Biochemist: The target is an antibiotic biosynthesis monooxygenase from Proteus, and the binder is a nanobody.

Target: MIKVIAEDFIKSGSIETVLPLYQELVKASQQEALCISYDLFVDEKDPGHFIFIESWPNKEALDIHCNSEHFRRIIPMIKQYTKAESKITLVNSVFDKNID

Starting nanobody: EVQLVESGGGLVQPGRSLTLSCAASGFTVSDYIMTWYRQAPGKQRELVAFIFGEMIMYADSVKGRFTISRDNAKNSIYLQMNSLRPEDTALYYCAAASSWRFFYEGGGDYWGQGTQVTVSS

Computed backbone of the complex, before any changes:
Amino acid sequence: MIKVIAEDFIKSGSIETVLPLYQELVKASQQEALCISYDLFVDEKDPGHFIFIESWPNKEALDIHCNSEHFRRIIPMIKQYTKAESKITLVNSVFDKNID
Amino acid sequence: EVQLVESGGGLVQPGRSLTLSCAASGFTVSDYIMTWYRQAPGKQRELVAFIFGEMIMYADSVKGRFTISRDNAKNSIYLQMNSLRPEDTALYYCAAASSWRFFYEGGGDYWGQGTQVTVSS
């Protein structure tokens, strides 16, 4: 299982425009057969700082997600409204006792 | 050995047209997500349009005025810019991304040097 942290930095004047796009993206992503979890949060101190917290079985499942129709259609529509480059961090549990 | 070379920029009056070209070497444009970006002085780089396979997308600010196209025989992409406005003034970059993850995160694996478009009376 892999955990993904993805961060978008949206222009303040564009938040209302991106919210329906995010809602559609989240709903479609949660319906992917390999999606363990897919949730969107906003930074308490910055209403334009959106944070995805995702769980996938492996990197192949993440690649399938990034090649999905909803990703390829919706992500570029959101990208036109960013104020800074988006960031992806793939993370592992520090204390997972099943790690070899 | 990989290169992206933009050309076709210049100084034009509002309402006029320009065609930008991006010639690629060292890779095949049809295998990559090919994107035009622009950056005005003091502003963040912004997406203008992309093409991948039959998929084409335009930023709302240019939709209906700009057209992206690809010529596989010349290994090139183009941006036809009509009805130019002063706010279209920017350095225009061509970029190639090998995956949708790289497209999302950083915009591309390979970048050109850019071609200047200035729209002024």
């Amino acid at each position: 299982m892999i955990k993904v942290i993805a961060e978008d930095f949206i222009k303040s004047g564009s938040i209302e425009t991106v919210l329906p796009l995010y809602q559609e993206l989240v709903k479609a992503s949660q319906q992917e057969a390999l999606c363990i979890s897919y949730d969107l949060f906003v930074d308490e101190k910055d209403p334009g700082h959106f944070i995805f917290i995702e769980s996938w079985p492996n990197k192949e499942a993440l690649d399938i997600h990034c090649n999905s129709e909803h990703f390829r259609r919706i992500i570029p529509m959101i990208k036109q409204y960013t104020k800074a480059e988006s960031k992806i961090t793939l993370v592992n549990s520090v204390f997972d006792k099943n790690i070899d | 050995e990989v290169q992206l070379v933009e050309s076709g920029g210049g100084l034009v009056q509002p309402g006029r047209s320009l065609t930008l070209s991006c010639a690629a070497s060292g890779f095949t444009v049809s295998d990559y997500i090919m994107t035009w970006y622009r950056q005005a002085p003091g502003k963040q780089r912004e997406l203008v349009a992309f093409i991948f396979g039959e998929m084409i997308m335009y930023a709302d600010s240019v939709k209906g005025r700009f057209t992206i196209s690809r010529d596989n025989a010349k290994n090139s992409i183009y941006l036809q810019m009509n009805s130019l406005r002063p706010e279209d003034t920017a350095l225009y970059y061509c970029a190639a991304a090998s995956s949708w993850r790289f497209f999302y995160e950083g915009g591309g694996d390979y970048w050109g040097q850019g071609t200047q478009v200035t729209v002024s009376s």

Where does the nanobody sit?

Structural biologist: Across a helical stretch of the target, from Leu62 to Tyr81, and the neighbouring loop and strands. Numbering is sequential along each chain, without an antibody scheme. All structures and changes in binding here are computed, not measured.

Biochemist: The starting design is our first reference. Its CDR3 residue Phe103 rests on target Pro76 and Lys79, with a backbone hydrogen bond to the lysine. Give me a call on Phe103Trp: keep, cut, or indifferent?

Structural biologist: Keep; predicted binding improves, making this the reference. Trp103 touches both residues, though the hydrogen bond goes and binder Tyr37 and Leu47 leave the lysine. Binder Trp100 gains target Asn67, while binder Arg101 gains target Leu62 and a salt bridge to Asp63. The larger ring may reseat the loop.

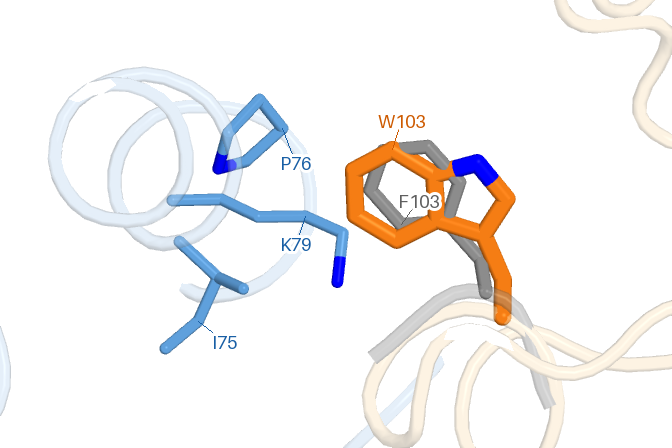
Phe103Trp, with the old side chain gray, the new one orange, and target Ile75, Pro76 and Lys79 blue. Only one of the repeated predictions is pictured each time, with dashes for its possible hydrogen bonds; the description keeps to bonds found in a majority of the models.

Biochemist: Phe50 in CDR2 touches target Pro76. Tyr104 in CDR3 nestles among target Ala6, Asp8, Phe71, Ile75, Ser86 and Ile88, hydrogen bonding to Asp8 and, through its backbone, Lys79. I only have budget for improvements. Does Phe50Trp + Tyr104Lys qualify?

Structural biologist: It doesn't; predicted binding drops sharply, and the nanobody can't be placed reliably. Burying a charge in that largely nonpolar pocket is plausibly costly, but either mutation could be responsible.

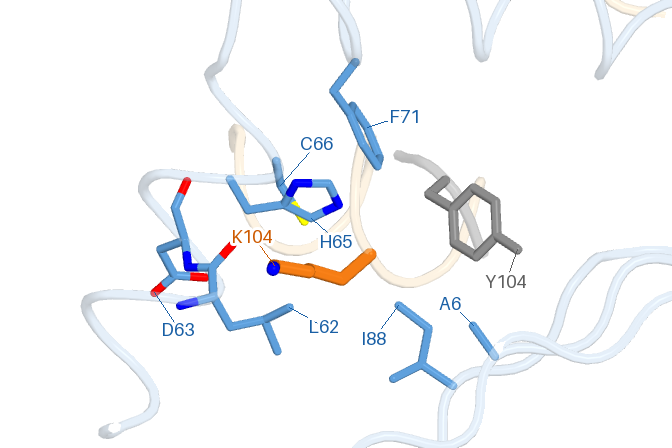
Tyr104Lys laid onto the reference pose, near target Ala6, Phe71 and Ile88.

Biochemist: In CDR3, Trp100 lies against target Cys66, Asn67, Phe71 and Arg72, while Glu105 touches target Ile88 and hydrogen bonds to its backbone. Is Trp100Phe + Glu105Asp a poorer binder than the reference?

Structural biologist: Yes, it is predicted to be poorer. Phe100 misses target Asn67, and Asp105 touches target Lys87 and Ile88 without the hydrogen bond. Binder Asp60 also loses its bonds to target Gln80 and Tyr81. Shorter reach may matter at either mutated position.

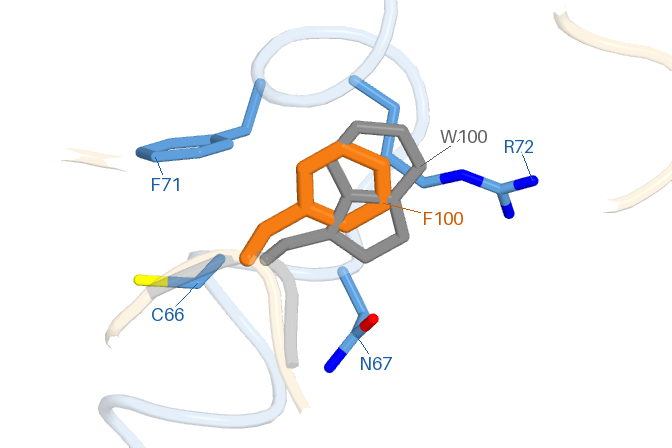
Trp100Phe beside target Cys66, Asn67, Phe71 and Arg72.

Biochemist: Back to binder Phe50, on the target's proline, and Tyr104, in its pocket. Does Phe50Trp + Tyr104Asn favour binding or disfavour it?

Structural biologist: It strongly disfavours it in the prediction, leaving no dependable complex to inspect. Asparagine probably underfills the pocket, but both pairs include Phe50Trp, so I can't assign the blame.

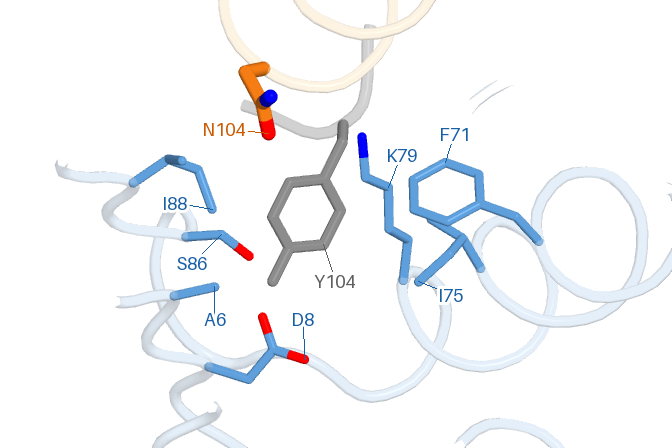
Tyr104Asn among target Ala6, Asp8, Phe71 and Ile75.

Biochemist: Met55 in CDR2 leans on target Arg72, and binder Glu105 still bonds to the backbone of target Ile88. Does Met55Asp + Glu105Val bring stronger binding?

Structural biologist: Yes, stronger binding is predicted, and both mutations join the reference. Asp55 forms a salt bridge with target Arg72. Val105 gives up the hydrogen bond but lies along target Ser86, Lys87 and Ile88. Charge pairing and a compact fit against the strand could each contribute.

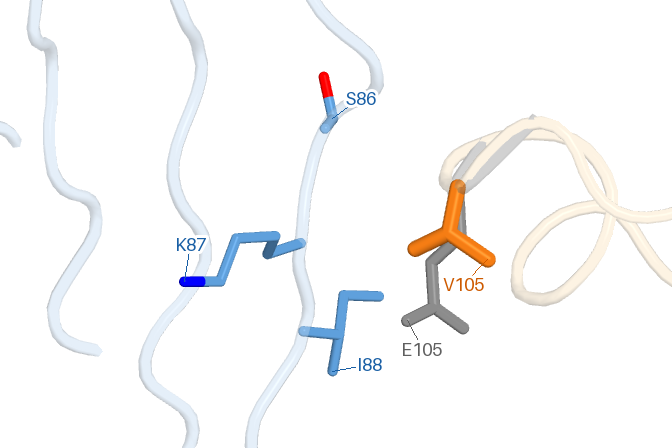
Glu105Val alongside target Ser86, Lys87 and Ile88.

Biochemist: Binder Trp100 still spans target Cys66, Asn67, Phe71 and Arg72. What's your call on Trp100Phe alone?

Structural biologist: Indifferent; predicted binding is about flat, so tryptophan stays. Phe100 keeps all those partners except Asn67, and binder Phe52 now reaches target Arg72. A smaller aromatic seems sufficient. That points to Glu105Asp as the earlier liability, although the reference has since changed.

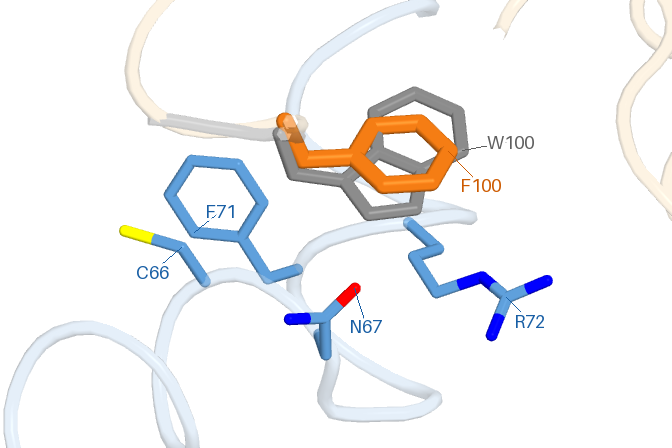
Trp100Phe against target Cys66, Asn67, Phe71 and Arg72.

Biochemist: Binder Tyr104 fills its pocket and hydrogen bonds to target Asp8. Does Tyr104Phe earn a place in my budget?

Structural biologist: It doesn't; computed binding falls steeply. The ring keeps most of its neighbours and the backbone bond survives, but contact with target Ala6 and the hydrogen bond to Asp8 disappear. Removing the hydroxyl probably leaves that carboxylate short of a partner.

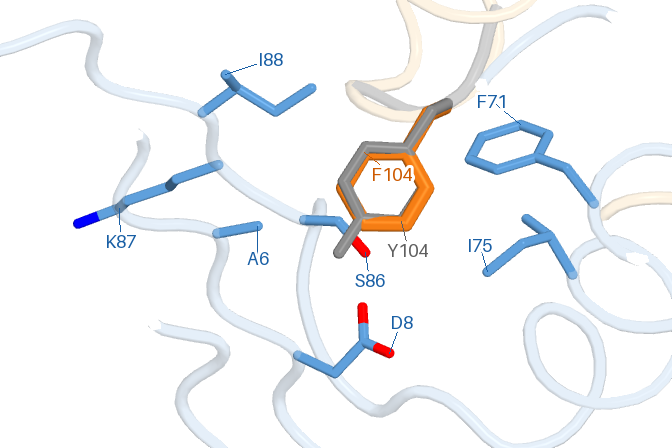
Tyr104Phe among target Ala6, Asp8, Phe71 and Ile88.

Biochemist: Binder Val105 runs along target Ser86, Lys87 and Ile88. Is Val105Phe a poorer binder than the reference?

Structural biologist: Yes, far poorer, as modelled. Phe105 touches target Ile88 and Leu90 instead. Next door, binder Tyr104 loses both its packing and its hydrogen bond with target Asp8, so the extra bulk appears to dislodge the tyrosine.

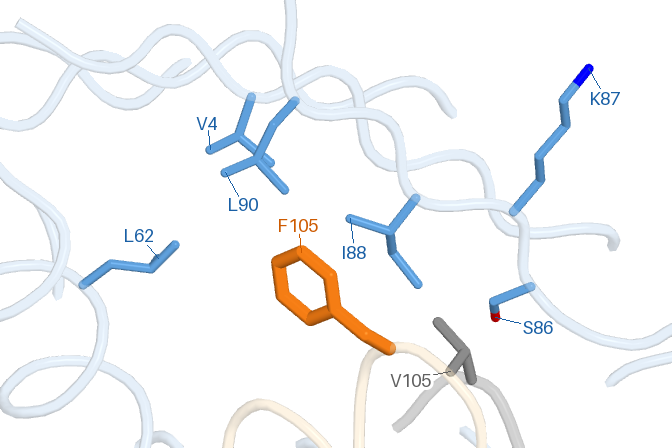
Val105Phe beside target Ser86, Lys87, Ile88 and Leu90.

Biochemist: Arg101 in CDR3 makes a salt bridge with target Asp63 and touches Leu62, Cys66, Ile88 and the similarly charged Lys59. Does Arg101Tyr favour binding or disfavour it?

Structural biologist: It is predicted to disfavour it. Tyr101 retains only target Cys66 and Ile88, and binder Val105 slips off target Ser86 and Lys87. Losing the salt bridge and packing likely outweighs any relief from charge repulsion.

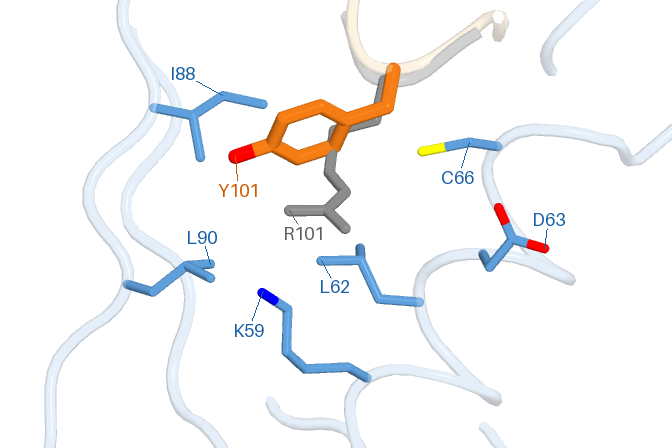
Arg101Tyr near target Lys59, Asp63, Cys66 and Ile88.

Biochemist: Binder Trp100 covers the helical patch around target Cys66 and Phe71. Does Trp100Gln strengthen binding?

Structural biologist: No, predicted binding weakens greatly, and the docking becomes uncertain. Since phenylalanine is tolerated, I infer that this patch needs a broad nonpolar face, which glutamine lacks.

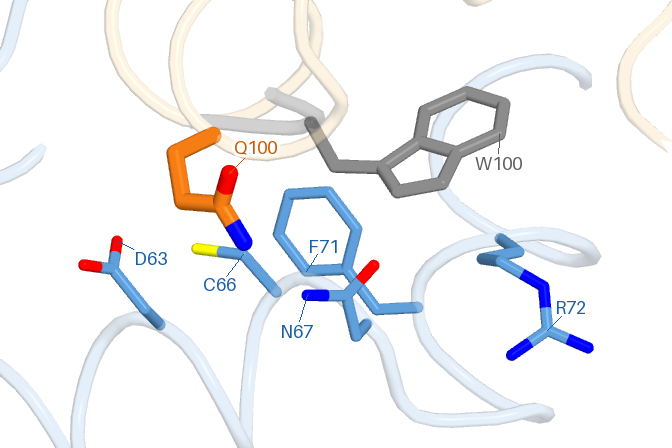
Trp100Gln laid onto the reference pose, beside target Cys66, Asn67, Phe71 and Arg72.

Biochemist: Arg101Leu replaces the binder's partner for target Asp63. Keep, cut, or indifferent?

Structural biologist: Cut; modelled binding worsens. Like tyrosine, leucine holds only target Cys66 and Ile88, and binder Val105 again loses part of the strand. A hydrophobic residue seems to mimic arginine's stalk without replacing its charged tip.

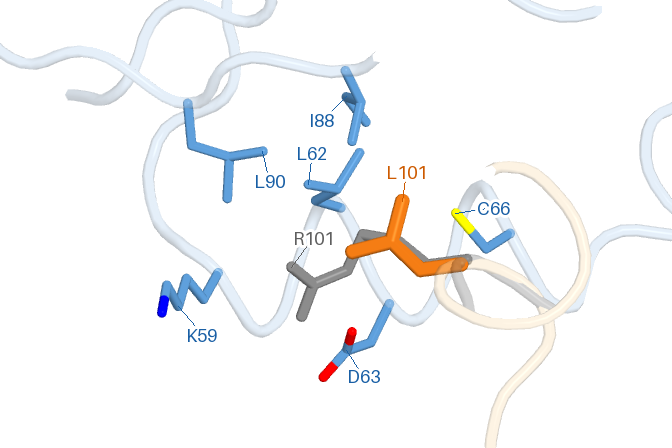
Arg101Leu near target Leu62, Asp63, Cys66 and Ile88.

Biochemist: Binder Tyr104 sets its ring against target Phe71 and Ile75 while bonding to Asp8. Does Tyr104Trp qualify for the budget?

Structural biologist: It doesn't; predicted binding goes down a long way. Yet Trp104 keeps every partner, including the hydrogen bond to target Asp8, and adds a bond to Ser86. The contacts don't explain the loss, though the larger ring might fit only under strain.

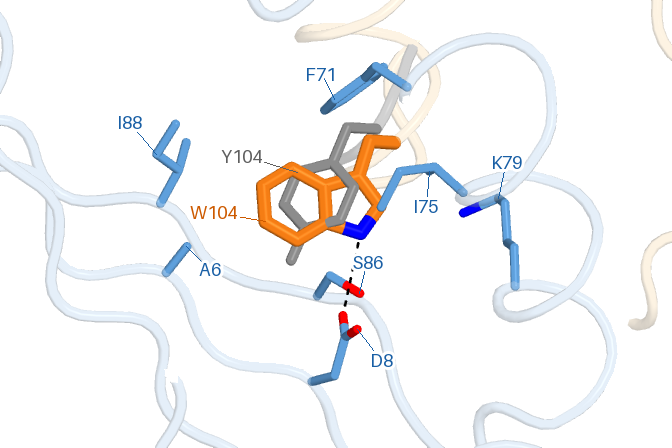
Tyr104Trp among target Asp8, Phe71, Ile75 and Ser86.

Biochemist: Binder Trp100 sits on the patch around target Phe71, and binder Val105 on the strand at target Ile88. Is Trp100Ser + Val105Ile poorer than the reference?

Structural biologist: Yes, much poorer by prediction, with no trustworthy bound arrangement. Given the glutamine result, I suspect the missing aromatic ring. This pair can't tell us how isoleucine would fare alone.

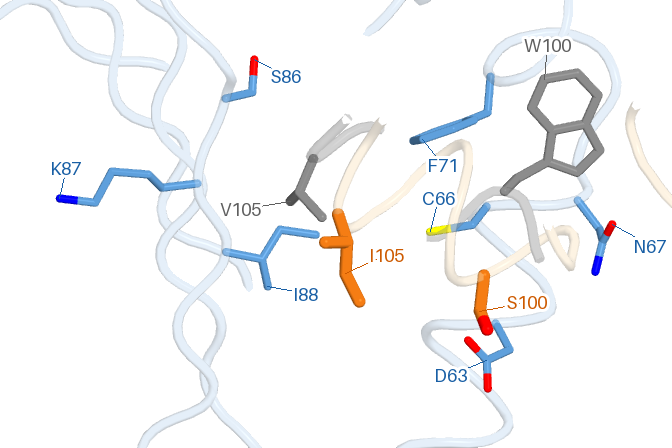
Trp100Ser + Val105Ile laid onto the reference pose, with target Cys66, Phe71, Lys87 and Ile88.

Biochemist: Met57 in CDR2 touches target Pro76, while Phe102 in CDR3 has no lasting contact with the target. Does Met57Phe + Phe102Ala favour binding or disfavour it?

Structural biologist: Neither, it seems; predicted binding is about level, so the reference stands. Phe57 touches target Pro76 and Gln80, but binder Trp100 loses target Phe71 and binder Arg101 loses target Ile88. The mutations could both be neutral, or could cancel.

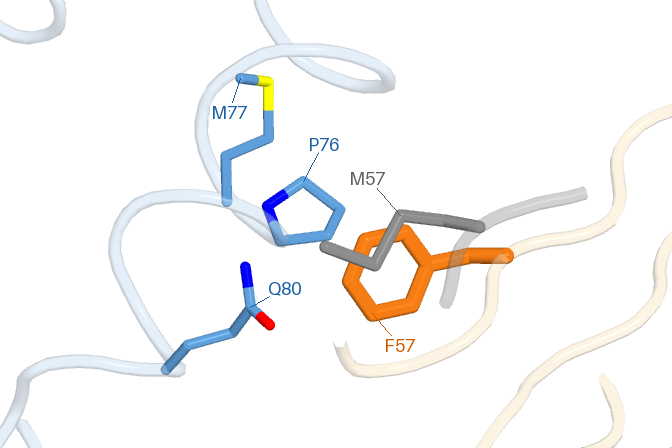
Met57Phe beside target Pro76, Met77 and Gln80.

Biochemist: Binder Asp55 and Arg101 form salt bridges with target Arg72 and Asp63, respectively. Does Asp55Ser + Arg101Ile bring stronger binding?

Structural biologist: No, binding is expected to weaken. Ser55 hydrogen bonds to target Arg72, and Ile101 touches target Leu62, Cys66 and Ile88. Both salt bridges are gone, which is the likely cost, though I can't apportion it.

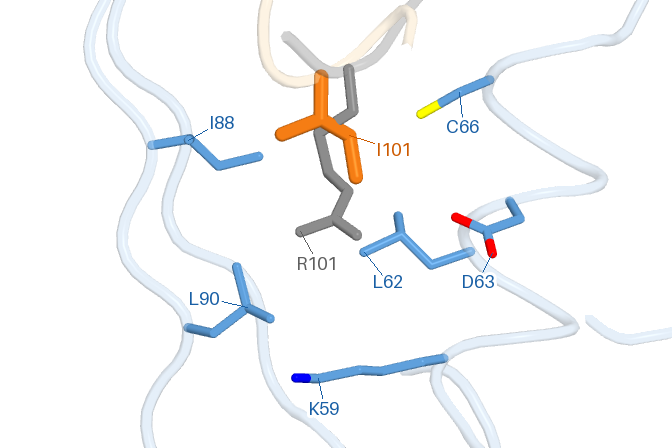
Arg101Ile near target Leu62, Asp63, Cys66 and Ile88.

Biochemist: Binder Met57 still rests on target Pro76. Your call on Met57Phe alone?

Structural biologist: Keep; predicted binding improves, and this becomes the reference. Phe57 covers target Pro76 and Met77, a nonpolar surface that should suit a rigid ring. That suggests Phe102Ala offsets the gain in the paired variant, perhaps because binder Phe102 supports the shape of CDR3.

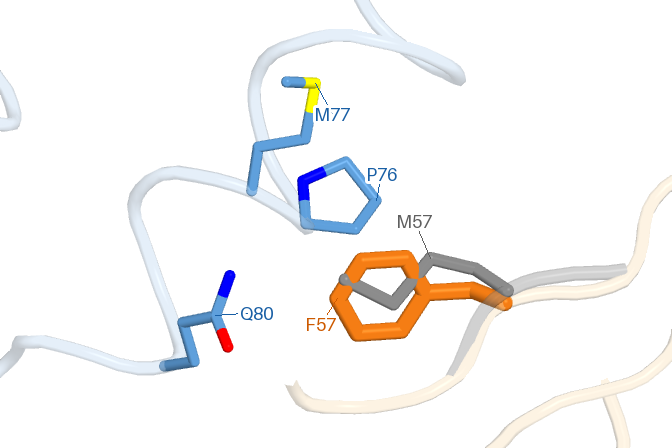
Met57Phe against target Pro76, Met77 and Gln80.

Biochemist: In this reference, binder Arg101 touches target Leu62, Cys66 and Ile88 and pairs with Asp63. Does Arg101Asp make the budget?

Structural biologist: It doesn't; computed binding plunges, and no reliable placement emerges. Aspartate would put a negative charge near target Asp63 and shorten the side chain, which may explain why it fares worse than the uncharged replacements.

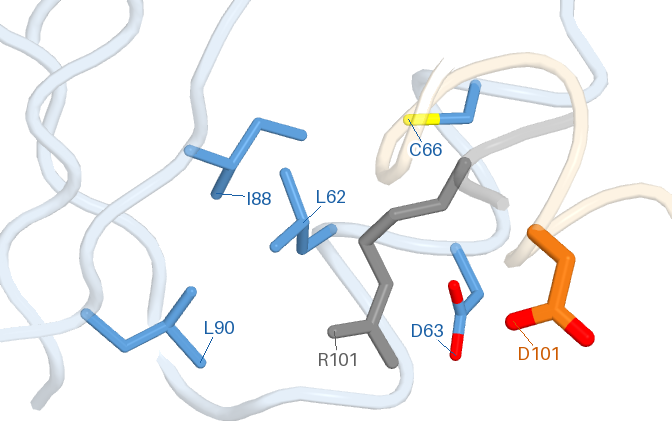
Arg101Asp laid onto the reference pose, near target Leu62, Asp63 and Cys66.

Biochemist: Which design comes out best overall?

Structural biologist: The one carrying Met55Asp + Met57Phe + Phe103Trp + Glu105Val. It is predicted to bind far better than the start, with a confidently modelled interface.

Final nanobody: EVQLVESGGGLVQPGRSLTLSCAASGFTVSDYIMTWYRQAPGKQRELVAFIFGEDIFYADSVKGRFTISRDNAKNSIYLQMNSLRPEDTALYYCAAASSWRFWYVGGGDYWGQGTQVTVSS

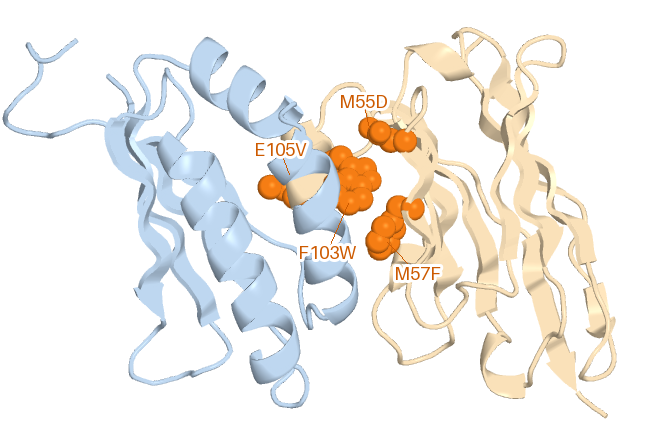
The final complex, with the target pale blue, the binder pale orange, and side chains that differ from the start as orange spheres.

Biochemist: So what does this target want from a binder?

Structural biologist: The predictions favour an interface carried by CDR3. Binder position 104 wants tyrosine, with its ring in the pocket and its hydroxyl on target Asp8. Position 100 wants an aromatic, tryptophan or phenylalanine, and 101 wants arginine to reach target Asp63. Tryptophan at 103 and phenylalanine at 57 suit the surface around target Pro76. Aspartate at 55, facing target Arg72, and a compact valine at 105 are favoured as a pair.

The predictions argue against a polar residue in place of the ring at 100, removing or reversing the charge at 101, a bulky ring at 105, and even close aromatic substitutes at 104. Binder Phe102 is probably worth retaining too, despite having no steady contact with the target.